The problem at this site was one of mixed chemistry. The target's face combined long, positively charged side chains (Lys47, Lys53, Lys89, Arg93, Lys95) with greasy and aromatic ones (Tyr43, Phe56, Leu82, Phe91, Phe92), and a loop from Ser50 to Thr58 offered backbone polar groups that also needed partners. A binder had to cover the greasy parts, answer the charge, and still fit closely. The target was an RNA-guided endonuclease of the TnpB family, from bacteria; such proteins use a guide RNA to find and cut DNA. The binder was a 91-residue minibinder with three helices.

Every structure and every change in binding described here was computed, not measured. Each variant was compared with the parent sequence, the best design so far, and replaced it only if predicted to bind better.

Target sequence: MEQLKAYKFRIYPTEEQEIFFAKSFGCVRKVYNLMLDDRKKAYEEVKNDSSKKMTFPTPAKYKKEFPFLKEIDSLALANAQLNLDKACKNFFRDKSVGFPRFKSKKNPVQSYTTNNQNGTVALIDSKFIKVPKLKSLVRIKLHRQPKGIIKSATISRHSSGKYY

Starting binder, the first parent sequence: NGEFKNFKKELAVEFDEGLKEAEAFVEKASKDSKVSDKQLKLLKSYYDDFKKKVDDMKSSDNFSADYAYQVRASYGELMMGMIYIKDIMDQ

Backbone model:
């Protein structure tokens, strides 16, 4: 069994980088809600016709309808799908948690997750973090030196305006 | 770890766990009198589709975020099918 450790560091994006992150948060929320809506519609169709087999669109379909989704990290979109699967799995296992709900822009914390693929997420000179699809490095304050290979990164913005 | 190799390995672990959970649920559903043969056959078809996609993914030389998304869409279909059948069983 491989051991994983999580670190939380504050980042200090430039104004241009904040625009990129805000777009990324919105796109991830949009894709999550689109996929959830498709699942709800397919479920209602099965309730009306029990012989109907549910099929879900791929991300390619959404990118054709909403081209702005191509501007963000494709792994962020994949992680949005993963999060929906987790929510549905939790509901399958325990119906008291409730069926997954649409995500709101008004949530106090906005976030997305991506994965390191051969250096697409990297710490540079202990002062910067490289983030996929962002052309400039993001300033990060390390209070600890992380060890091992970076597997994933979650970028978040809190209601205070602070980024992590 | 080049070309999504680690991401693929992590997905394979998750999807294998998903397949095991689904297998157990299909067995449970097969013994429940509230689940019709037609409903069970449909549930098994979701399982078979997902298993095929997982097996194909494991043998693929070309793995990408979009490929991963397609396999996960099949997992989502299976999951929603399981939710539907469980709702029937709980009536």
């Amino acid at each position: 069994m491989e051991q994983l450790k999580a670190y939380k560091f504050r980042i200090y994006p430039t104004e241009e980088q904040e625009i990129f992150f805000a777009k990324s948060f919105g796109c991830v929320r949009k894709v999550y809600n689109l996929m959830l809506d498709d699942r709800k519609k397919a479920y209602e169709e099965v309730k009306n016709d029990s012989s109907k087999k549910m099929t879900f669109p791929t991300p390619a379909k959404y990118k054709k309808e909403f081209p702005f989704l191509k501007e963000i990290d494709s792994l962020a979109l994949a992680n949005a799908q993963l999060n929906l699967d987790k929510a549905c799995k939790n509901f399958f296992r325990d119906k008291s948690v409730g069926f997954p709900r649409f995500k709101s822009k008004k949530n106090p914390v906005q976030s997305y997750t991506t994965n390191n693929q051969n250096g697409t997420v990297a710490l540079i000179d202990s002062k910067f973090i490289k983030v996929p699809k962002l052309k400039s490095l993001v300033r990060i304050k390390l209070h600890r030196q992380p060890k091992g290979i970076i597997k994933s990164a979650t970028i978040s913005r809190h209601s205070s305006g602070k980024y992590y | 770890n080049g070309e999504f190799k680690n991401f693929k390995k992590e997905l394979a672990v998750e999807f294998d766990e998903g397949l095991k959970e689904a297998e157990a649920f299909v067995e449970k559903a097969s013994k429940d009198s509230k689940v019709s043969d037609k409903q069970l056959k449909l549930l098994k078809s979701y399982y078979d589709d997902f298993k095929k996609k997982v097996d194909d993914m494991k043998s693929s030389d070309n793995f990408s975020a979009d490929y991963a998304y397609q396999v996960r869409a099949s997992y989502g279909e299976l999951m929603m099918g399981m939710i539907y059948i469980k709702d029937i069983m709980d009536q």

## Variant 1: Y67R

Logged Y67R. Predicted affinity for the target: improved. Binder residue 67 sat on helix 3, and neither the old tyrosine nor the new arginine had a steady contact with the target. The differences lay nearby. The binder's Tyr69 gained a side-chain hydrogen bond to the backbone of target Ser74 and packed against Leu77 and Ala78, while binder Ala65 lost its packing on Ser74 and binder Asp66 its salt bridge with Lys63. Those shifts accompanied the gain, but the contacts do not show how residue 67 caused it. Arg67 was carried forward.

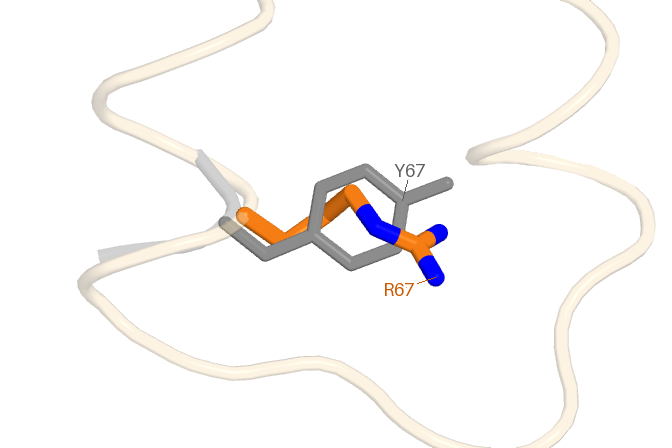
Close-up of Y67R, with the old side chain in gray and the new one in orange; the target is colored blue in these views, but none of its residues is close enough to be drawn. Each close-up shows one of several predicted models, with close polar atoms joined by dashes; only those that persist from model to model count as bonds in the text.

## Variant 2: E77Y

As a variant of the parent sequence, E77Y was predicted to be a weaker binder of the target. Glu77, on helix 3 of the binder, had packed against target Met54, Thr55 and Phe56, and its side chain had hydrogen-bonded to the backbone of Phe56. Tyr77 packed on Ala42, Met54 and Phe56 and bonded to the backbone of Thr55 instead. The whole pose shifted, and binder Glu10 lost its salt bridge with Lys151. The larger aromatic side chain probably could not take glutamate's place without disturbing its surroundings. Glu77 stayed.

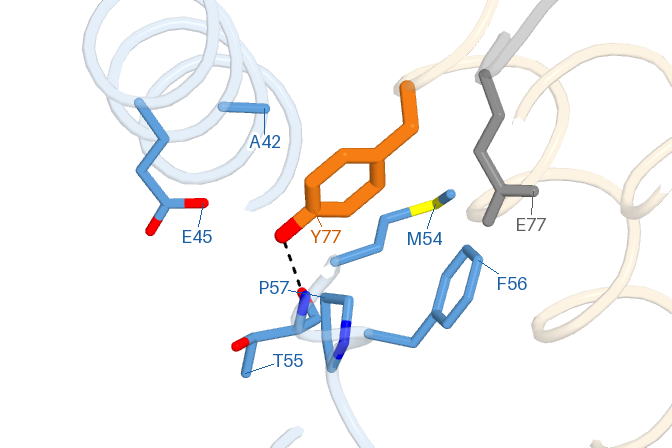
Close-up of E77Y, with target residues Ala42, Glu45, Met54, Thr55, Phe56 and Pro57.

## Variant 3: Y84F

The Y84F variant showed essentially unchanged predicted binding. Tyr84 lay towards the end of the binder's helix 3, packed against target Tyr43, Val46 and Lys47. Phe84 kept all three contacts and added Ser50. The substitution removed only a hydroxyl, which had no recorded hydrogen bond to the target, so little was probably lost with it. The parent sequence kept Tyr84.

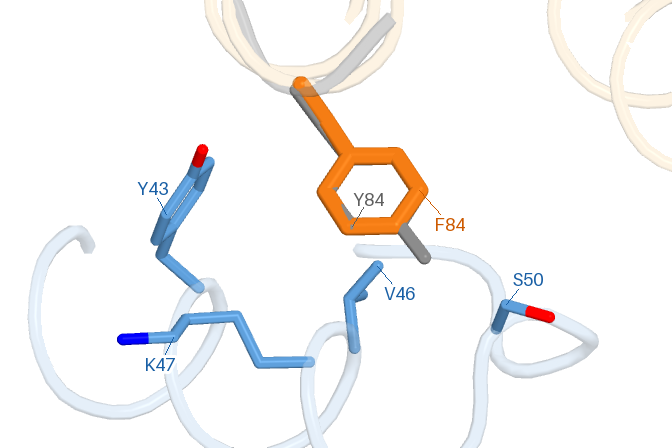
Close-up of Y84F, with target residues Tyr43, Val46, Lys47 and Ser50.

## Variant 4: Y75V

In the Y75V variant, the modelled bond with the target was weaker than in the parent sequence. Tyr75, on the binder's helix 3, had both packed against target Lys89 and hydrogen-bonded to it. Val75 could do neither and packed on Asp85. Binder Glu21 picked up a salt bridge with Lys89, but that did not make up the difference. A small, nonpolar side chain was probably a poor match for a charged neighborhood. Tyr75 was retained.

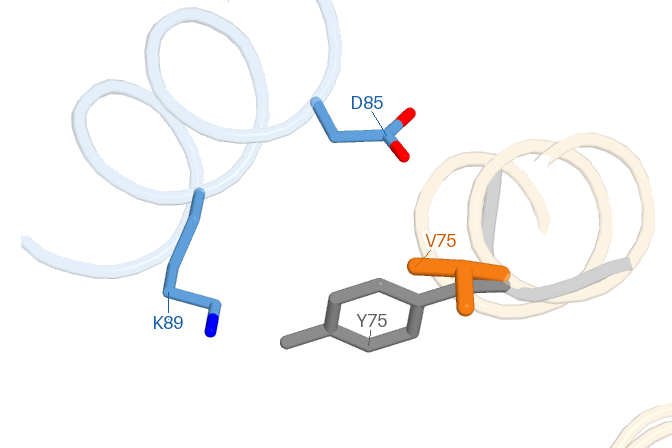
Close-up of Y75V, with target residues Asp85 and Lys89.

## Variant 5: R72I

When R72I was introduced, the complex with the target was predicted to be tighter. Arg72, in the middle of the binder's helix 3, had packed on target Gln81, Leu82 and Asp85 and formed a salt bridge with Asp85. Ile72 gave up that salt bridge, kept Gln81 and Leu82, and added Ala78. At the start of helix 1, the backbones of binder Lys5 and Asn6 gained hydrogen bonds to Gln117, and the Asn6 side chain gained one to the backbone of Asn116. Glu10 lost its salt bridge with Lys151. A nonpolar side chain probably suited Ala78 and Leu82 well enough to outweigh the lost charge pair. The parent sequence now carried both Arg67 and Ile72.

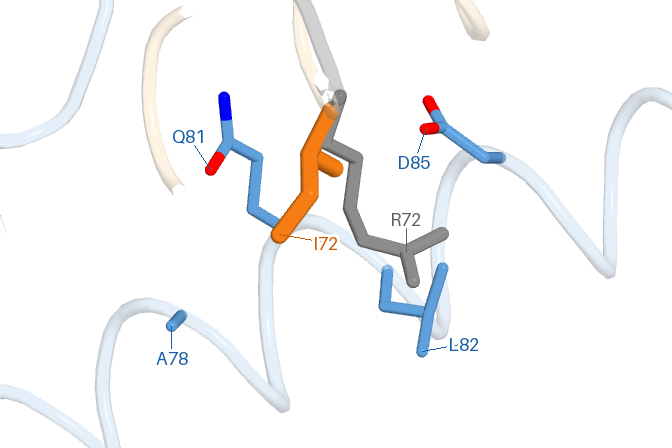
Close-up of R72I, with target residues Ala78, Gln81, Leu82 and Asp85.

## Variant 6: L42H

Logged L42H. Predicted affinity for the target: maintained, within a small margin. Leu42, on the binder's helix 2, had packed against target Lys53; His42 packed on Ser51 instead. One modest contact replaced another, which probably explains why a greasy side chain could give way to a polar one here. Leu42 remained in the parent sequence.

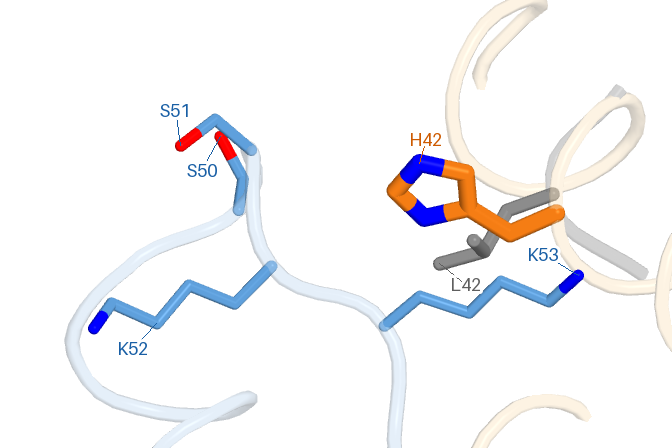
Close-up of L42H, with target residues Ser50, Ser51, Lys52 and Lys53.

## Variant 7: F7Y

As a variant of the parent sequence, F7Y was predicted to be about as effective a binder of the target. Phe7, on the binder's helix 1, had packed on target Leu75, Ala78 and Asn115. Tyr7 kept all of that, and its side chain added a hydrogen bond to Asn79, while the backbone at residue 7 formed one to Gln117. The aromatic ring was probably the part that mattered, since the extra polar contacts brought no predicted gain. Phe7 stayed.

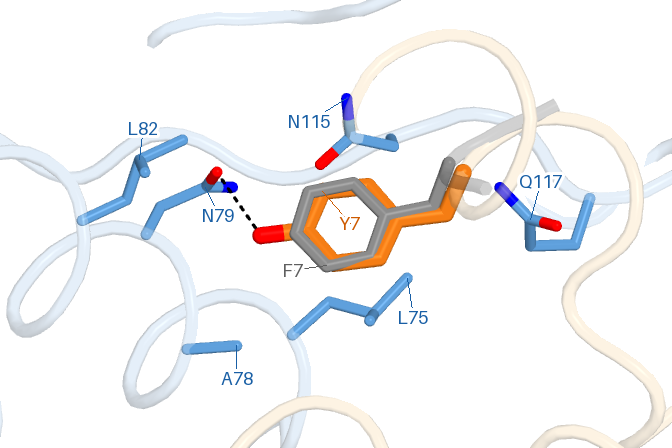
Close-up of F7Y, with target residues Leu75, Ala78, Asn79, Leu82, Asn115 and Gln117.

## Variant 8: K86R

The K86R variant showed much the same predicted binding. Near the end of the binder's helix 3, the Lys86 side chain had hydrogen-bonded to the backbone of target Phe92 and packed on that residue. Arg86 did both, and extended the bonding and the packing to Phe91, with further packing on Lys95. The positive charge was conserved, but it now lay against a lysine of like charge, which may have offset the added contacts. Lys86 was kept.

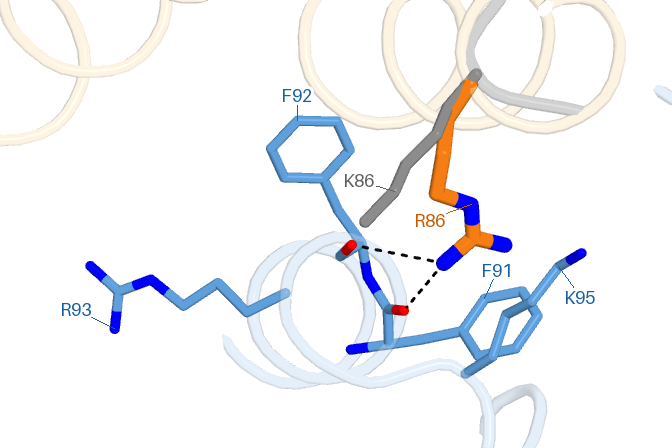
Close-up of K86R, with target residues Phe91, Phe92, Arg93 and Lys95.

## Variant 9: E77P

In the E77P variant, the modelled bond with the target was weaker than in the parent sequence. Glu77 had packed on target Thr55 and Phe56, with its side chain hydrogen-bonded to the backbone of Phe56. Pro77 packed on Met54 and Phe56 but lost the hydrogen bond. Binder Asn6 also lost its side-chain bond to the backbone of Asn116, despite new packing on Leu82 by binder Phe7 and Phe15. As with tyrosine at this position, the bond to the Phe56 backbone disappeared, and that shared loss probably contributed to both results. Glu77 stayed again.

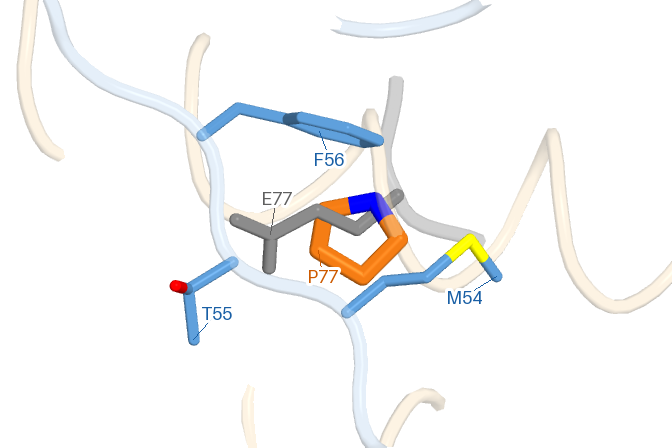
Close-up of E77P, with target residues Met54, Thr55 and Phe56.

## Variant 10: D49E

When D49E was introduced, the complex with the target was predicted to be no different to any meaningful degree. Asp49, on the binder's helix 2, formed a salt bridge with target Lys53, and Glu49 formed the same one. Both side chains are negatively charged, and that charge was probably what the lysine required. Asp49 remained.

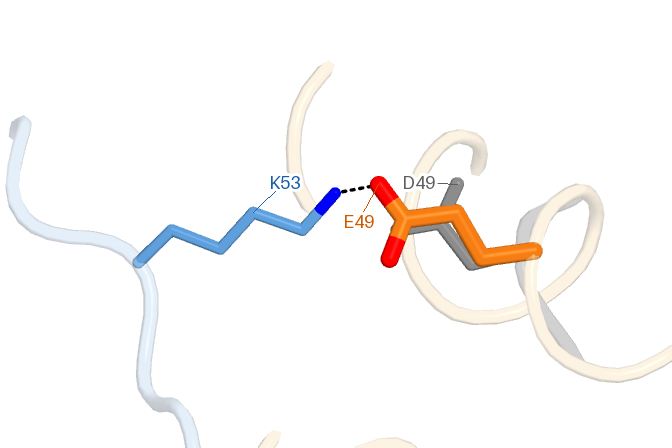
Close-up of D49E, with target residue Lys53.

## Variant 11: Y84H

Logged Y84H. Predicted affinity for the target: maintained, or very nearly so. In the current parent sequence, binder Tyr84 packed on target Tyr43 and Val46, and His84 packed on the same pair. Binder Lys38 also came to rest against Ser51. Tyrosine, phenylalanine and histidine had now all served at this position, probably because each offers a flat aromatic ring. Tyr84 was retained.

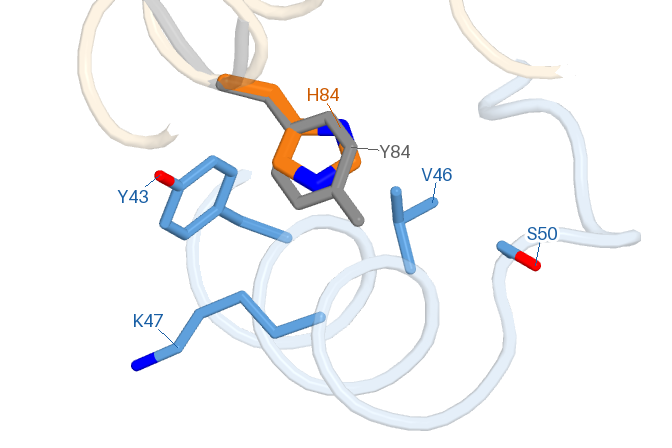
Close-up of Y84H, with target residues Tyr43, Val46, Lys47 and Ser50.

## Variant 12: G76Y

As a variant of the parent sequence, G76Y was predicted to be a far weaker binder of the target. Gly76, on the binder's helix 3, touched the target only through a backbone hydrogen bond to Asp85. Tyr76 kept that bond and packed on target Arg39, Phe56 and Cys88. Elsewhere, the backbones of binder Lys5 and Asn6 lost their hydrogen bonds to Gln117, and Leu42 came away from Lys53. The new side chain made contacts of its own, yet the prediction fell sharply. A bulky ring where there had been almost no side chain probably upset the close fit. Gly76 stayed.

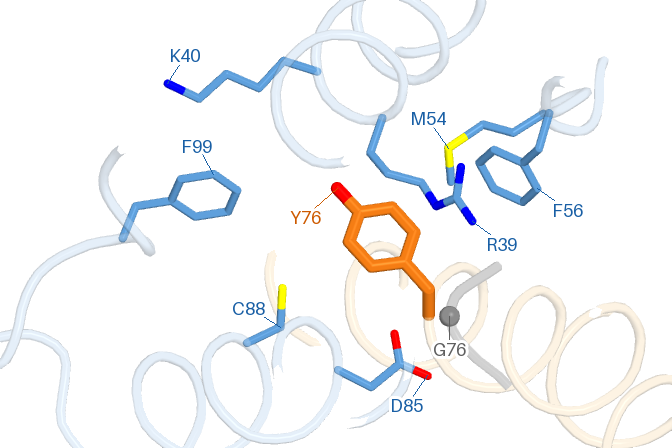
Close-up of G76Y, with target residues Arg39, Lys40, Met54, Phe56, Asp85, Cys88 and Phe99.

## Variant 13: D66E

The D66E variant showed practically unchanged predicted binding. Asp66, on the binder's helix 3, had only a marginal contact with target Ala60, and Glu66 had the same. With the charge kept and so little contact at stake, there was probably not much to gain or lose. Asp66 was kept.

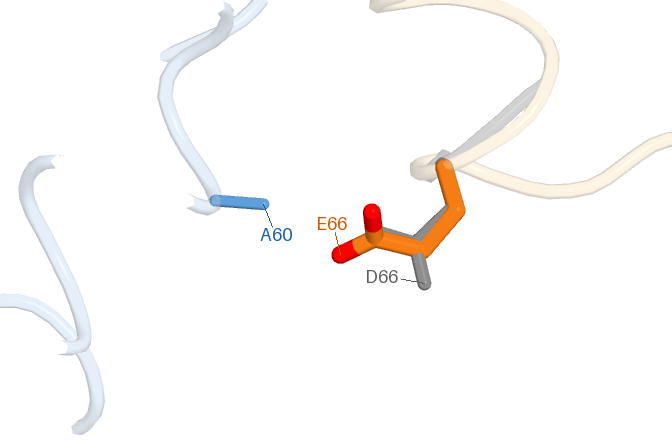
Close-up of D66E, with target residue Ala60.

## Variant 14: E10K

In the E10K variant, the modelled bond with the target was about as strong as in the parent sequence. Glu10, on the binder's helix 1, had hydrogen-bonded to target Asn115; Lys10 bonded to Asn79 instead. Binder Glu21 lost its packing on Phe92 and Arg93. Reversing a charge can be costly, but Glu10 no longer had a salt bridge to lose in this parent sequence, and an uncharged asparagine can pair with either side chain. Glu10 remained.

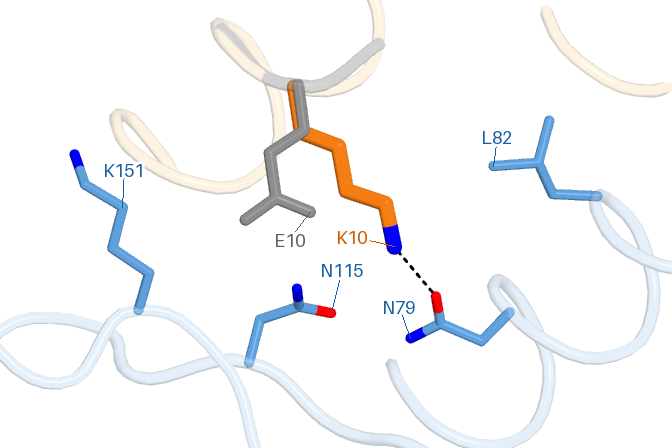
Close-up of E10K, with target residues Asn79, Leu82, Asn115 and Lys151.

## Variant 15: M79W

When M79W was introduced, the complex with the target was predicted to be no different beyond a small margin. Met79, on the binder's helix 3, had packed on target Lys89. Trp79 held that contact and reached Phe92 as well. In exchange, binder Glu21 lost its packing on Phe92 and binder Tyr75 its hydrogen bond to Lys89. The larger aromatic surface was probably offset by those losses. Met79 stayed.

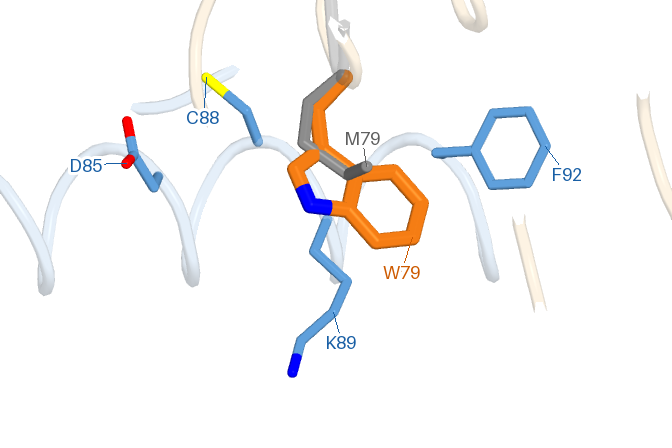
Close-up of M79W, with target residues Asp85, Cys88, Lys89 and Phe92.

## Variant 16: L42M

Logged L42M. Predicted affinity for the target: maintained, give or take a little. Leu42 had packed on target Lys53, whereas Met42 made only slight contact with Ser50, Lys52 and Lys53. Binder Phe4 also lost its packing on Gln117. Leucine, histidine and methionine all gave similar predictions, so this position probably contributed little through its side chain. Leu42 was retained.

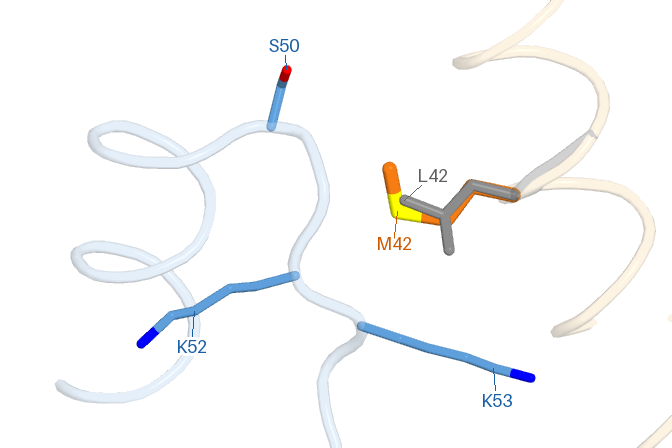
Close-up of L42M, with target residues Ser50, Lys52 and Lys53.

## Variant 17: Q70R

As a variant of the parent sequence, Q70R was predicted to be a comparably effective binder of the target. Gln70, on the binder's helix 3, only grazed target Thr58, and Arg70 did no more. Binder Lys38 gained packing on Ser51. The added positive charge found no acidic partner on the target, which probably left it with little effect. Gln70 stayed.

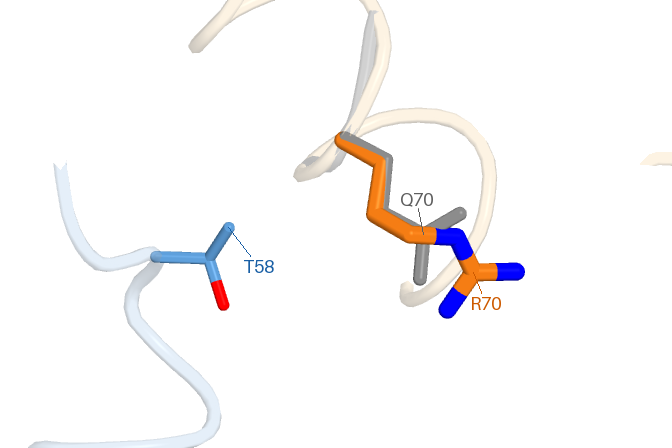
Close-up of Q70R, with target residue Thr58.

## Variant 18: N6F

The N6F variant showed roughly unchanged predicted binding. Asn6, at the start of the binder's helix 1, had used its side chain to hydrogen-bond to the backbone of target Asn116, and its own backbone to bond to Gln117. Phe6 lost both bonds and packed on Asn116, Ile149 and Lys151 instead. Greasy packing probably compensated for the missing polar contacts. Asn6 was kept.

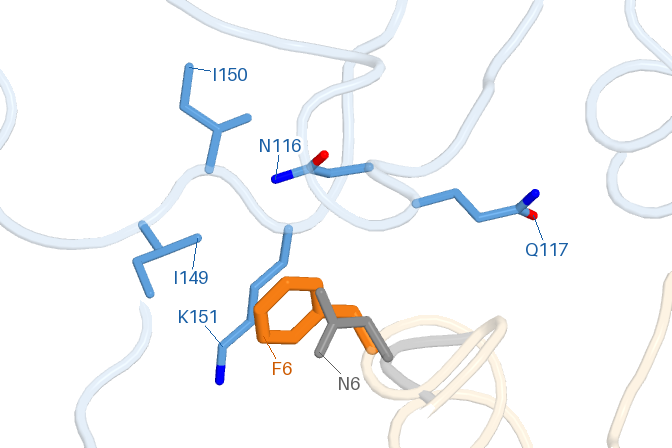
Close-up of N6F, with target residues Asn116, Gln117, Ile149, Ile150 and Lys151.

## What this target wants from a binder

The best design overall was the parent sequence carrying Y67R and R72I, and it was predicted to bind far better than the starting binder.

Final binder sequence: NGEFKNFKKELAVEFDEGLKEAEAFVEKASKDSKVSDKQLKLLKSYYDDFKKKVDDMKSSDNFSADRAYQVIASYGELMMGMIYIKDIMDQ

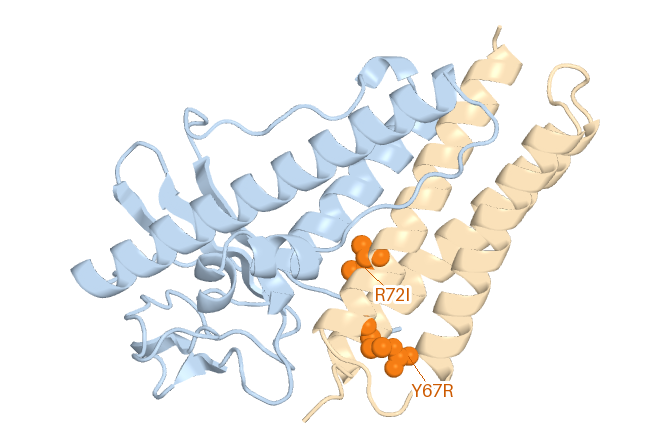
The whole final complex, with the target in pale blue, the binder in pale orange, and the side chains that differ from the start as orange spheres.

The predictions favor a binder whose helix 3 carries most of the interface. At position 72 they favor a nonpolar side chain against target Ala78 and Leu82, even at the cost of a salt bridge with Asp85. Position 77 favors glutamate, which pairs with the backbone of Phe56; tyrosine and proline both fared worse. Position 76 favors glycine, and a bulky side chain there is the clearest thing to avoid. Position 75 favors tyrosine over valine beside Lys89, though the hydrogen bond to that lysine may not be decisive, since M79W lost it without a clear penalty. Position 84 accepts any of three aromatic rings against Tyr43 and Val46.

Around these, an acid at position 49 suits Lys53, and either aspartate or glutamate will serve. An aromatic ring at position 7 covers Leu75 and Ala78. Met80 and Ile83 fill the greasy ground around Tyr43, Phe56 and Phe91, while Glu17, Asp87 and Asp90 answer Arg93 and Lys95; none of these five was varied, so their importance is inferred from contacts alone.

Positions 6, 10, 42, 66, 70, 79 and 86 tolerated the substitutions tried, which makes them reasonable places to adjust other properties. Arginine at position 67 was favored for reasons the contacts leave open. Two broader cautions follow: extra contacts did not guarantee a better prediction, and filling a tight spot cost more than losing a single charge pair.